Interviewer: The target is a PepSY domain-containing protein from Bdellovibrionota, with this sequence: MKKVIIGSLLFASSLALAAKSADMASKFVPNSKVVHETSKEVKMQTDHGSLIDIEFGMDGAFNEASGTNVDKDVFNPPDKMLTLKDAVAAAKKAGKNPVGKWSLEKGTLTGWAYEFQGFENGKEMEYVIDAKSGELKKAKKD

The starting minibinder is: SEEEEELLRLVRRAMARRYRRIKRRVREKKEEKGLSDEEAQELLERKAEELFEEAVEEFLAIKGIDDPDDPEAQRIRERLARIMRRIVRQ

Co-folded model of the target and the binder:
């Protein structure tokens, strides 16, 4: 108990925290490599050449992720959230077709959500999918 | 109430985090699309308003308030507006 508390209270050096964040990011994005890392941000390069950006809070907790290729990117978030693939499938089940960029972040009060881009009738759309239930929460012109 | 104040603290942190992300994304889009300073500012203000309205909607849902014309809903909106203005000024 004291060893765990002491380690937490010391908030490991910036280098150690960056290494921990990079280890976590590597688990979230399989078959990738770290191409940039700080204590707050890790960039992963996927095996298809895209970048996935992962941000961490001051306490080292996962804060958000984003990518640019919703069709090929792989992201496996923590805390029993839907994978990117399953969130995309949930959007499609709701009649929405994500394209391009995506993000995952905590909503203001209601928990985690994926945000997708899409097109309907020639108009850019934003889709919001609850990251745990897969419910389509919003579909708005962007 | 103590519960409402705790909820407001959570909202303030979440709105601040999301506003920083919006600023970053607008900056990236400005560079990508060659937006003018005025165009980027207009986009930022639109996204900030969307963030604010989302926070209001979520807060009212948690409080169980369905009628946006309810005086309590208006009071909550005013408090969240003050919080948003502080965040934008940072």

Designer: All structures and outcomes here are computed by a structural model, so they are plausible predictions that no measurement has confirmed.

Interviewer: The first mutant is Gln41→Glu, in the binder's second helix. What does it do?

Designer: Gln41 has no lasting contact with the target, and predicted affinity is essentially unchanged. Glutamate finds no partner either, so the added charge probably lies too far away to matter. The starting design remains the parent, the best design so far and the basis for each comparison.

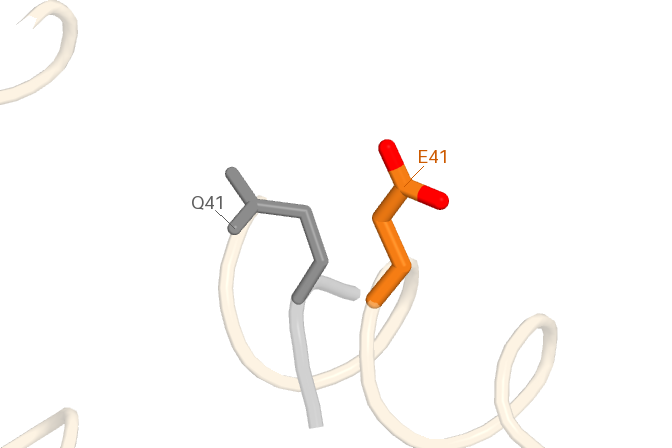
Gln41→Glu, with the old side chain gray and the new one orange; target residues, blue in close-ups, are too distant to appear. In every panel, a dashed line is a polar contact in that particular model; the discussion ignores those that don't recur across predictions.

Interviewer: What about Arg46→Lys with Lys47→Asn, further along that helix?

Designer: Arg46 grazes the target's Asp142, while Lys47 forms a salt bridge with it. Computed binding goes down, and we keep the parent. The mutant cannot be placed reliably on the target. Losing the positive charge at 47 is a plausible cause, though the two substitutions cannot be separated.

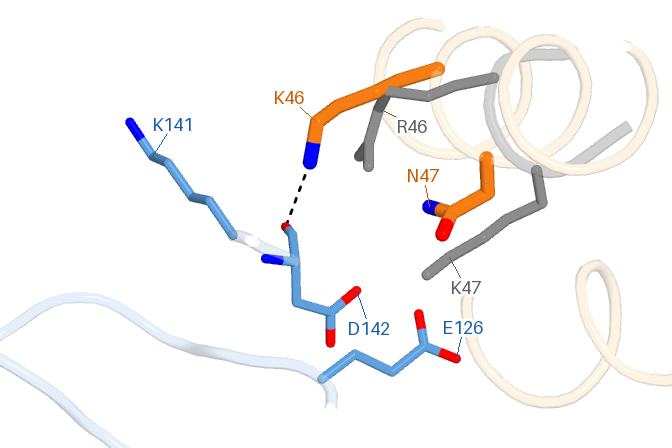
Arg46→Lys and Lys47→Asn beside target residues Glu126, Lys141 and Asp142.

Interviewer: Glu32→Arg reverses a charge in the first helix. What follows?

Designer: Glu32 pairs with the target's Lys101. The modelled interaction stays about as strong, and the substitution is not kept. That suggests the salt bridge contributes little, but the mutant's position is too uncertain to say what arginine does instead.

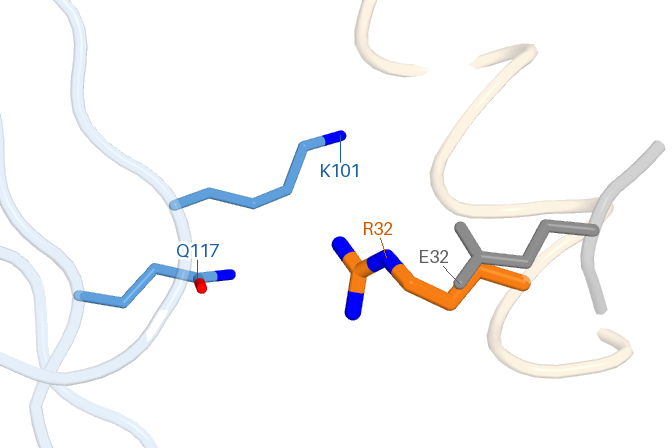
Glu32→Arg with the target's Lys101 and Gln117.

Interviewer: And Val11→Met in the first helix, with Glu58→Leu in the second?

Designer: Both face one target loop. Val11 rests against its Thr108 and Leu109, while Glu58 lies against Leu109 and Thr110, hydrogen bonding to Thr110 and the Leu109 backbone. This is a predicted loss, so both are dropped. No dependable arrangement emerges, but leucine's side chain cannot make those hydrogen bonds, and methionine may crowd the loop.

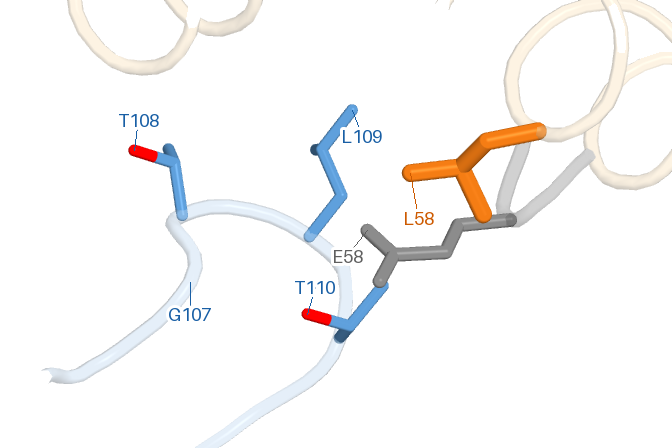
Glu58→Leu at the target loop from Gly107 to Thr110.

Interviewer: How does the binder fare with Arg18→Tyr and Phe59→Ala?

Designer: Arg18, in the first helix, forms a salt bridge with target Glu105 and a hydrogen bond with Thr108. Phe59, in the second, leans on target Leu109. The mutant is predicted to bind more weakly, and the parent stands. Its geometry is unresolved, so the lost charge, the lost hydrophobic surface or both could be responsible.

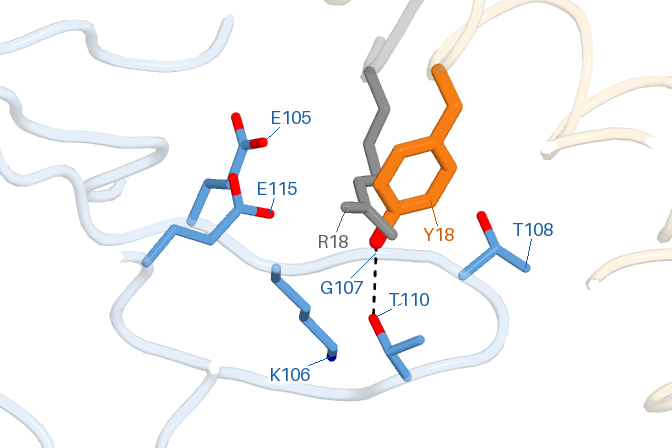
Arg18→Tyr among target residues including Glu105, Thr108 and Glu115.

Interviewer: What happens with Lys47→His and Glu54→Lys, both in the second helix?

Designer: Lys47 has its salt bridge to target Asp142, and Glu54 just reaches target Lys138. Predicted affinity is lower, and neither is retained. Without a trustworthy structure I can only infer why: histidine is mostly uncharged at neutral pH, and a lysine at 54 could repel Lys138.

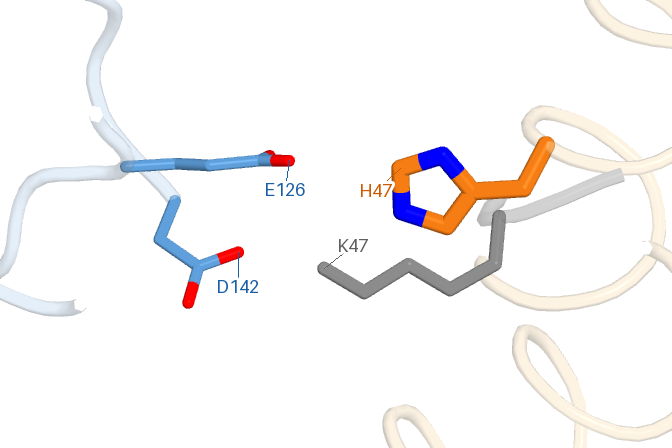
Lys47→His near the target's Glu126 and Asp142.

Interviewer: And Ala55→Gly on its own?

Designer: Ala55, in the second helix, brushes the target's Thr108 and Leu109. Computed binding holds roughly level, so the parent stays. Glycine still skims Leu109, and the missing methyl group apparently adds little to the interface.

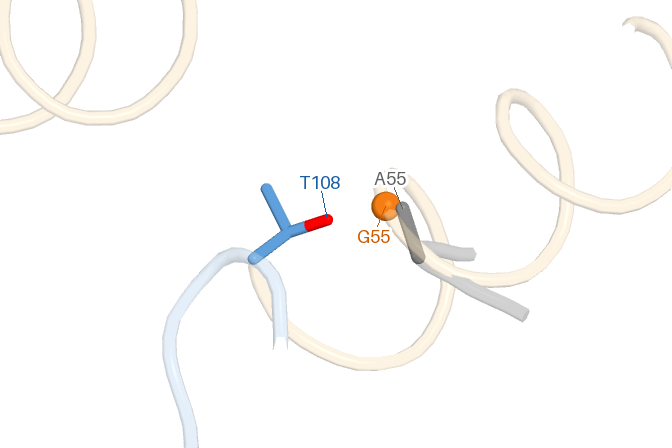
Ala55→Gly next to target Thr108.

Interviewer: Suppose Ala55→Gly comes together with Arg18→Asp.

Designer: Besides alanine's light contact, that replaces the arginine holding target Glu105 and Thr108. The modelled interaction gets weaker, and the pair is discarded. Since Ala55→Gly alone is neutral, Arg18→Asp is the likelier cause. The mutant's placement is uncertain, but aspartate would bring a negative charge toward the acidic Glu105.

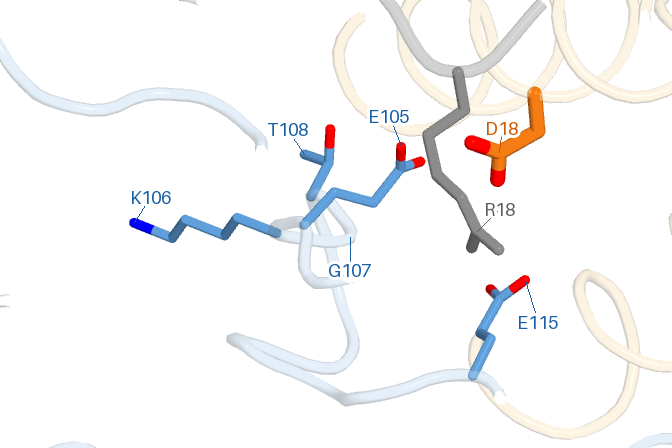
Arg18→Asp with target residues Glu105 through Thr108, and Glu115.

Interviewer: What does Leu43→Arg do in the second helix?

Designer: Leu43 makes no consistent contact with the target. Predicted affinity is higher, and this mutant becomes the parent. Arg43 forms a salt bridge with the target's Asp142 and a hydrogen bond to its backbone. The long, positive side chain probably helps by reaching an acidic residue to which leucine has little to offer.

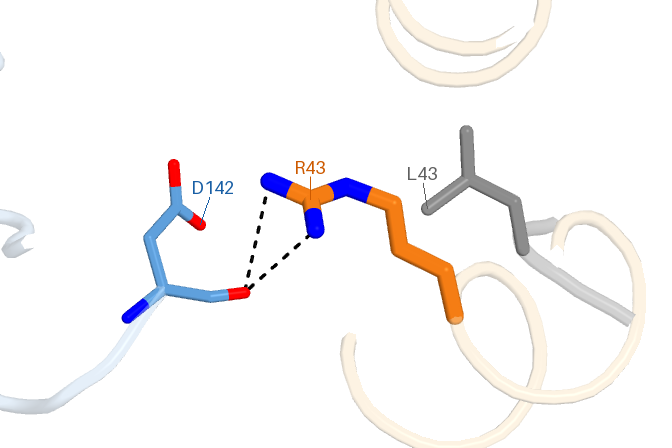
Leu43→Arg and the target's Asp142.

Interviewer: Back in the first helix, what about Arg21→Asn with Arg25→Lys?

Designer: Both arginines face the target's strands and hydrogen bond to its Ser103. Arg21 also forms salt bridges with target Glu64 and Glu105, and Arg25 with Glu115. Computed binding goes up, and both substitutions are carried forward.

Asn21 hydrogen bonds to Glu64 and Glu105, while Lys25 keeps Ser103 and Glu115 and adds a salt bridge to Glu105. The smaller pair may fit this acidic patch more comfortably than two bulky arginines a helical turn apart, though neither substitution can be credited alone.

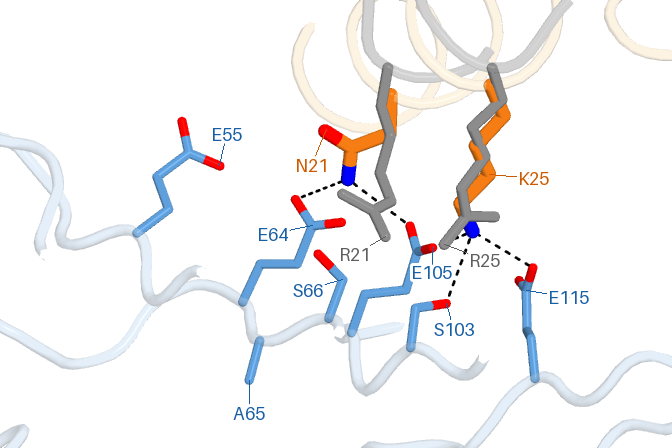
Arg21→Asn and Arg25→Lys facing target residues including Glu64, Ser103, Glu105 and Glu115.

Interviewer: How does the combination of Arg18→Phe, Lys47→Ala and Phe59→Trp compare?

Designer: In this parent, Arg18 lies against target Gly107 and Thr108, hydrogen bonding to the latter. Lys47 bridges target Glu126 and Asp142, and Phe59 touches Leu109. The predicted loss is large, and all three are rejected. There is no clear docked arrangement. Removing two positive charges near acidic residues may be costly, and tryptophan may be too big beside Leu109.

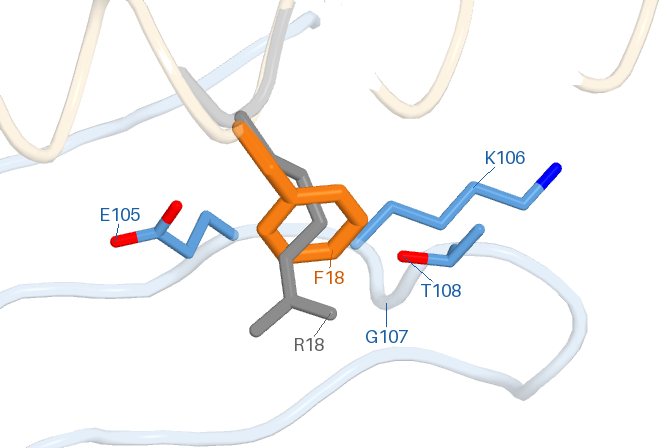
Arg18→Phe, laid onto the parent's pose, with target residues Glu105 through Thr108.

Interviewer: And Arg24→Ile, Lys25→Met and Phe59→Leu?

Designer: Arg24 pairs with target Glu64, Lys25 engages Ser103, Glu105 and Glu115, and Phe59 sits against Leu109. This mutant is predicted to bind far more weakly, leaving the parent in place. Its contacts cannot be assigned with confidence. I suspect that nonpolar side chains leave the target's glutamates without partners, although the change at 59 may contribute.

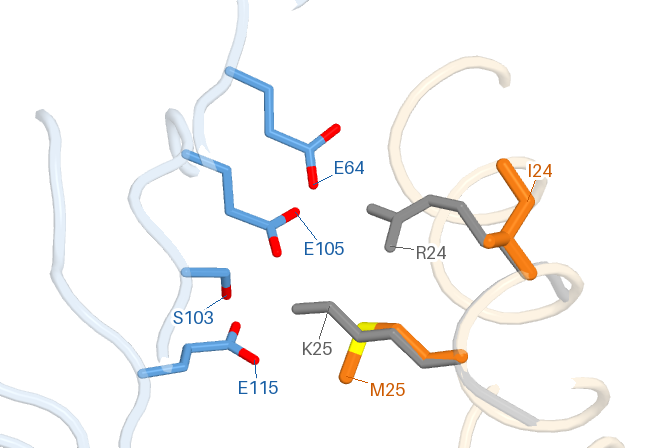
Arg24→Ile and Lys25→Met, overlaid on the parent's pose, with target Glu64, Ser103, Glu105 and Glu115.

Interviewer: What comes of Arg43→Tyr with Glu50→Thr?

Designer: Arg43 holds target Asp142, and Glu50, also in the second helix, forms a salt bridge with target Lys140. Computed binding goes down sharply, so neither is adopted. Where the mutant sits is unclear, but these neutral side chains cannot preserve either salt bridge, which may explain the drop.

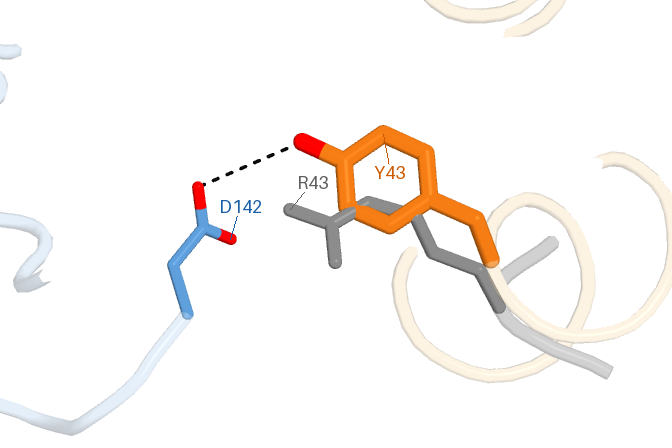
Arg43→Tyr beside target Asp142.

Interviewer: Early in the first helix, what about Leu10→Arg and Ala14→Gly?

Designer: Leu10 has no stable target contact, and Ala14 rests on target Thr108. The modelled interaction gets much stronger, making this the new parent.

Arg10 lies along target Leu109 and hydrogen bonds to its backbone, while Gly14 only grazes Thr108. The binder's Glu58 also shifts its backbone hydrogen bond from Leu109 to Thr110 and stops packing against Thr110. Arginine offers both a nonpolar stem and a hydrogen-bonding tip, and glycine may give the loop room, but their separate shares are unknown.

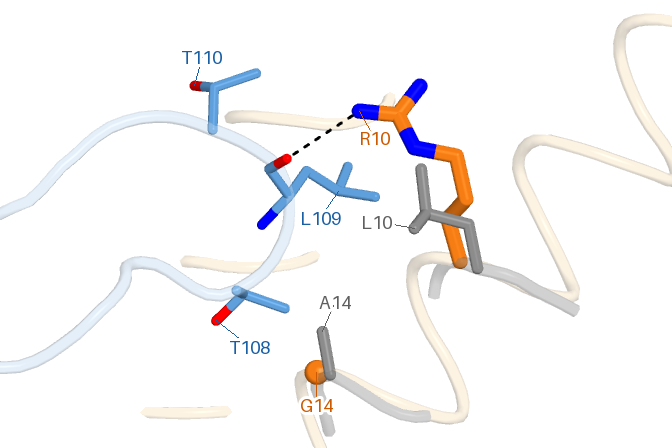
Leu10→Arg and Ala14→Gly with the target's Thr108, Leu109 and Thr110.

Interviewer: How do Val11→Ala, Glu54→Asp and Glu58→Gln work out together?

Designer: Val11 touches target Leu109, and Glu54 now has a salt bridge to Lys138. Glu58 contacts Leu109 and hydrogen bonds to Thr110. The result is a predicted gain, and all three join the parent.

Ala11 and Asp54 preserve their predecessors' contacts. Gln58 fits against Leu109 and Thr110 and hydrogen bonds to the Leu109 backbone. Meanwhile, the binder's Arg18 leaves Thr108 for salt bridges with target Glu105 and Glu115. The benefit may come from this wider rearrangement. Unlike the earlier methionine and leucine pair, this set keeps position 11 small and 58 polar.

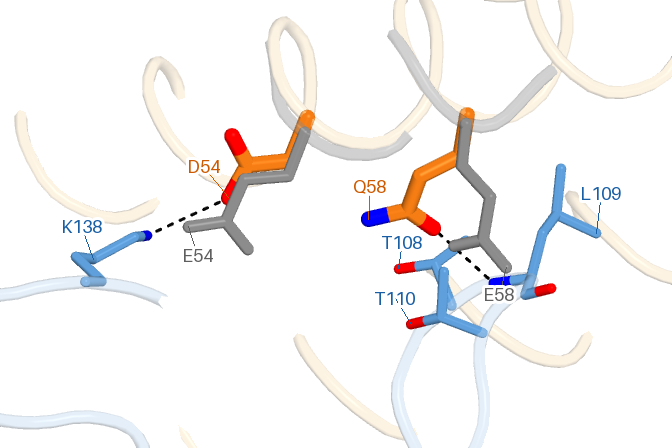
Glu54→Asp and Glu58→Gln with target Thr108, Leu109, Thr110 and Lys138.

Interviewer: What is the effect of Arg10→Lys, Arg46→Val and Lys47→Pro?

Designer: Arg10 covers target Leu109, Arg46 hydrogen bonds to the Asp142 backbone, and Lys47 pairs with Glu126 and Asp142. Predicted affinity is far lower, and the parent is kept.

Lys10 scarcely reaches the target loop, and Val46 and Pro47 have no persistent partners. The binder's Asn21 loses its packing against Glu105, and Lys25 its bonds to Ser103 and Glu105, although Arg18 and Ala55 gain contact with Thr108. Beyond the lost charges, proline may distort the second helix and so disturb distant contacts.

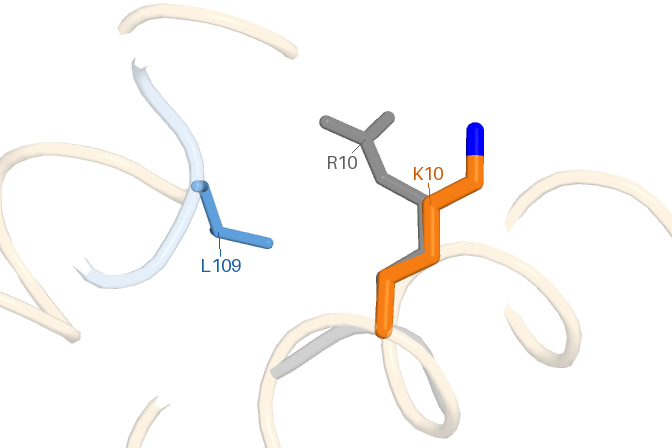
Arg10→Lys near target Leu109, with the parent laid onto the mutant's pose.

Interviewer: And Arg18→Lys by itself?

Designer: Arg18 bridges target Glu105 and Glu115 and rests against Gly107. Computed binding is about the same, so arginine stays. Lys18 keeps both salt bridges, and the binder's Ala55 settles against target Thr108. Together with the tyrosine, aspartate and phenylalanine mutants, this suggests that positive charge matters more here than exact shape, though those all carry other substitutions.

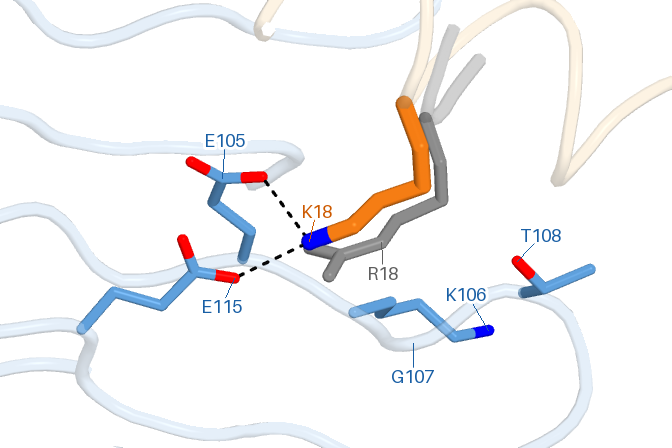
Arg18→Lys alongside target residues including Glu105, Gly107 and Glu115.

Interviewer: Which design comes out best overall?

Designer: The current parent, carrying Leu10→Arg, Val11→Ala, Ala14→Gly, Arg21→Asn, Arg25→Lys, Leu43→Arg, Glu54→Asp and Glu58→Gln. It is predicted to bind far more tightly than the starting design, with a confidently modelled interface. Its sequence is: SEEEEELLRRARRGMARRYRNIKRKVREKKEEKGLSDEEAQERLERKAEELFEDAVEQFLAIKGIDDPDDPEAQRIRERLARIMRRIVRQ

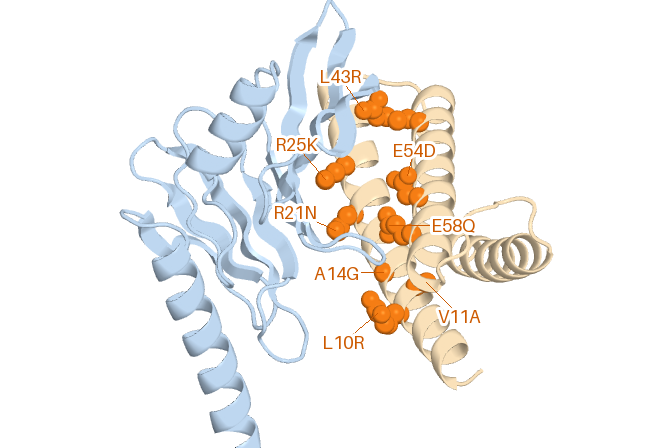
The final complex, with the target pale blue, the binder pale orange and side chains that differ from the start as orange spheres.

Interviewer: So what does this target want from a binder?

Designer: The predictions favor a close fit around the target's Leu109, supplied by binder Leu7, Arg10, Ala11, Phe59 and Ile62. Small residues at 11 and 14 accompany the gains, as does a polar side chain at 58. Gln58 and Arg17 hydrogen bond to that loop's backbone.

Across the target's strands, they favor positive or hydrogen-bonding partners for Glu64, Glu105 and Glu115. In the binder, that means arginine or lysine at 18, with Asn21, Arg24 and Lys25. Near the target's Asp142, they favor binder Arg43, the one gain traced to a single substitution, alongside Arg46 and Lys47. The binder's acidic Glu50 and Asp54 meet target Lys140 and Lys138.

Binder positions 32, 41 and 55 tolerate the substitutions tried. Most warnings come from combined substitutions, so they are less certain individually. Still, the predictions argue against removing positive charge at 18, 24, 25, 43 or 47, placing proline within the second helix, or pairing a larger residue at 11 with a nonpolar one at 58.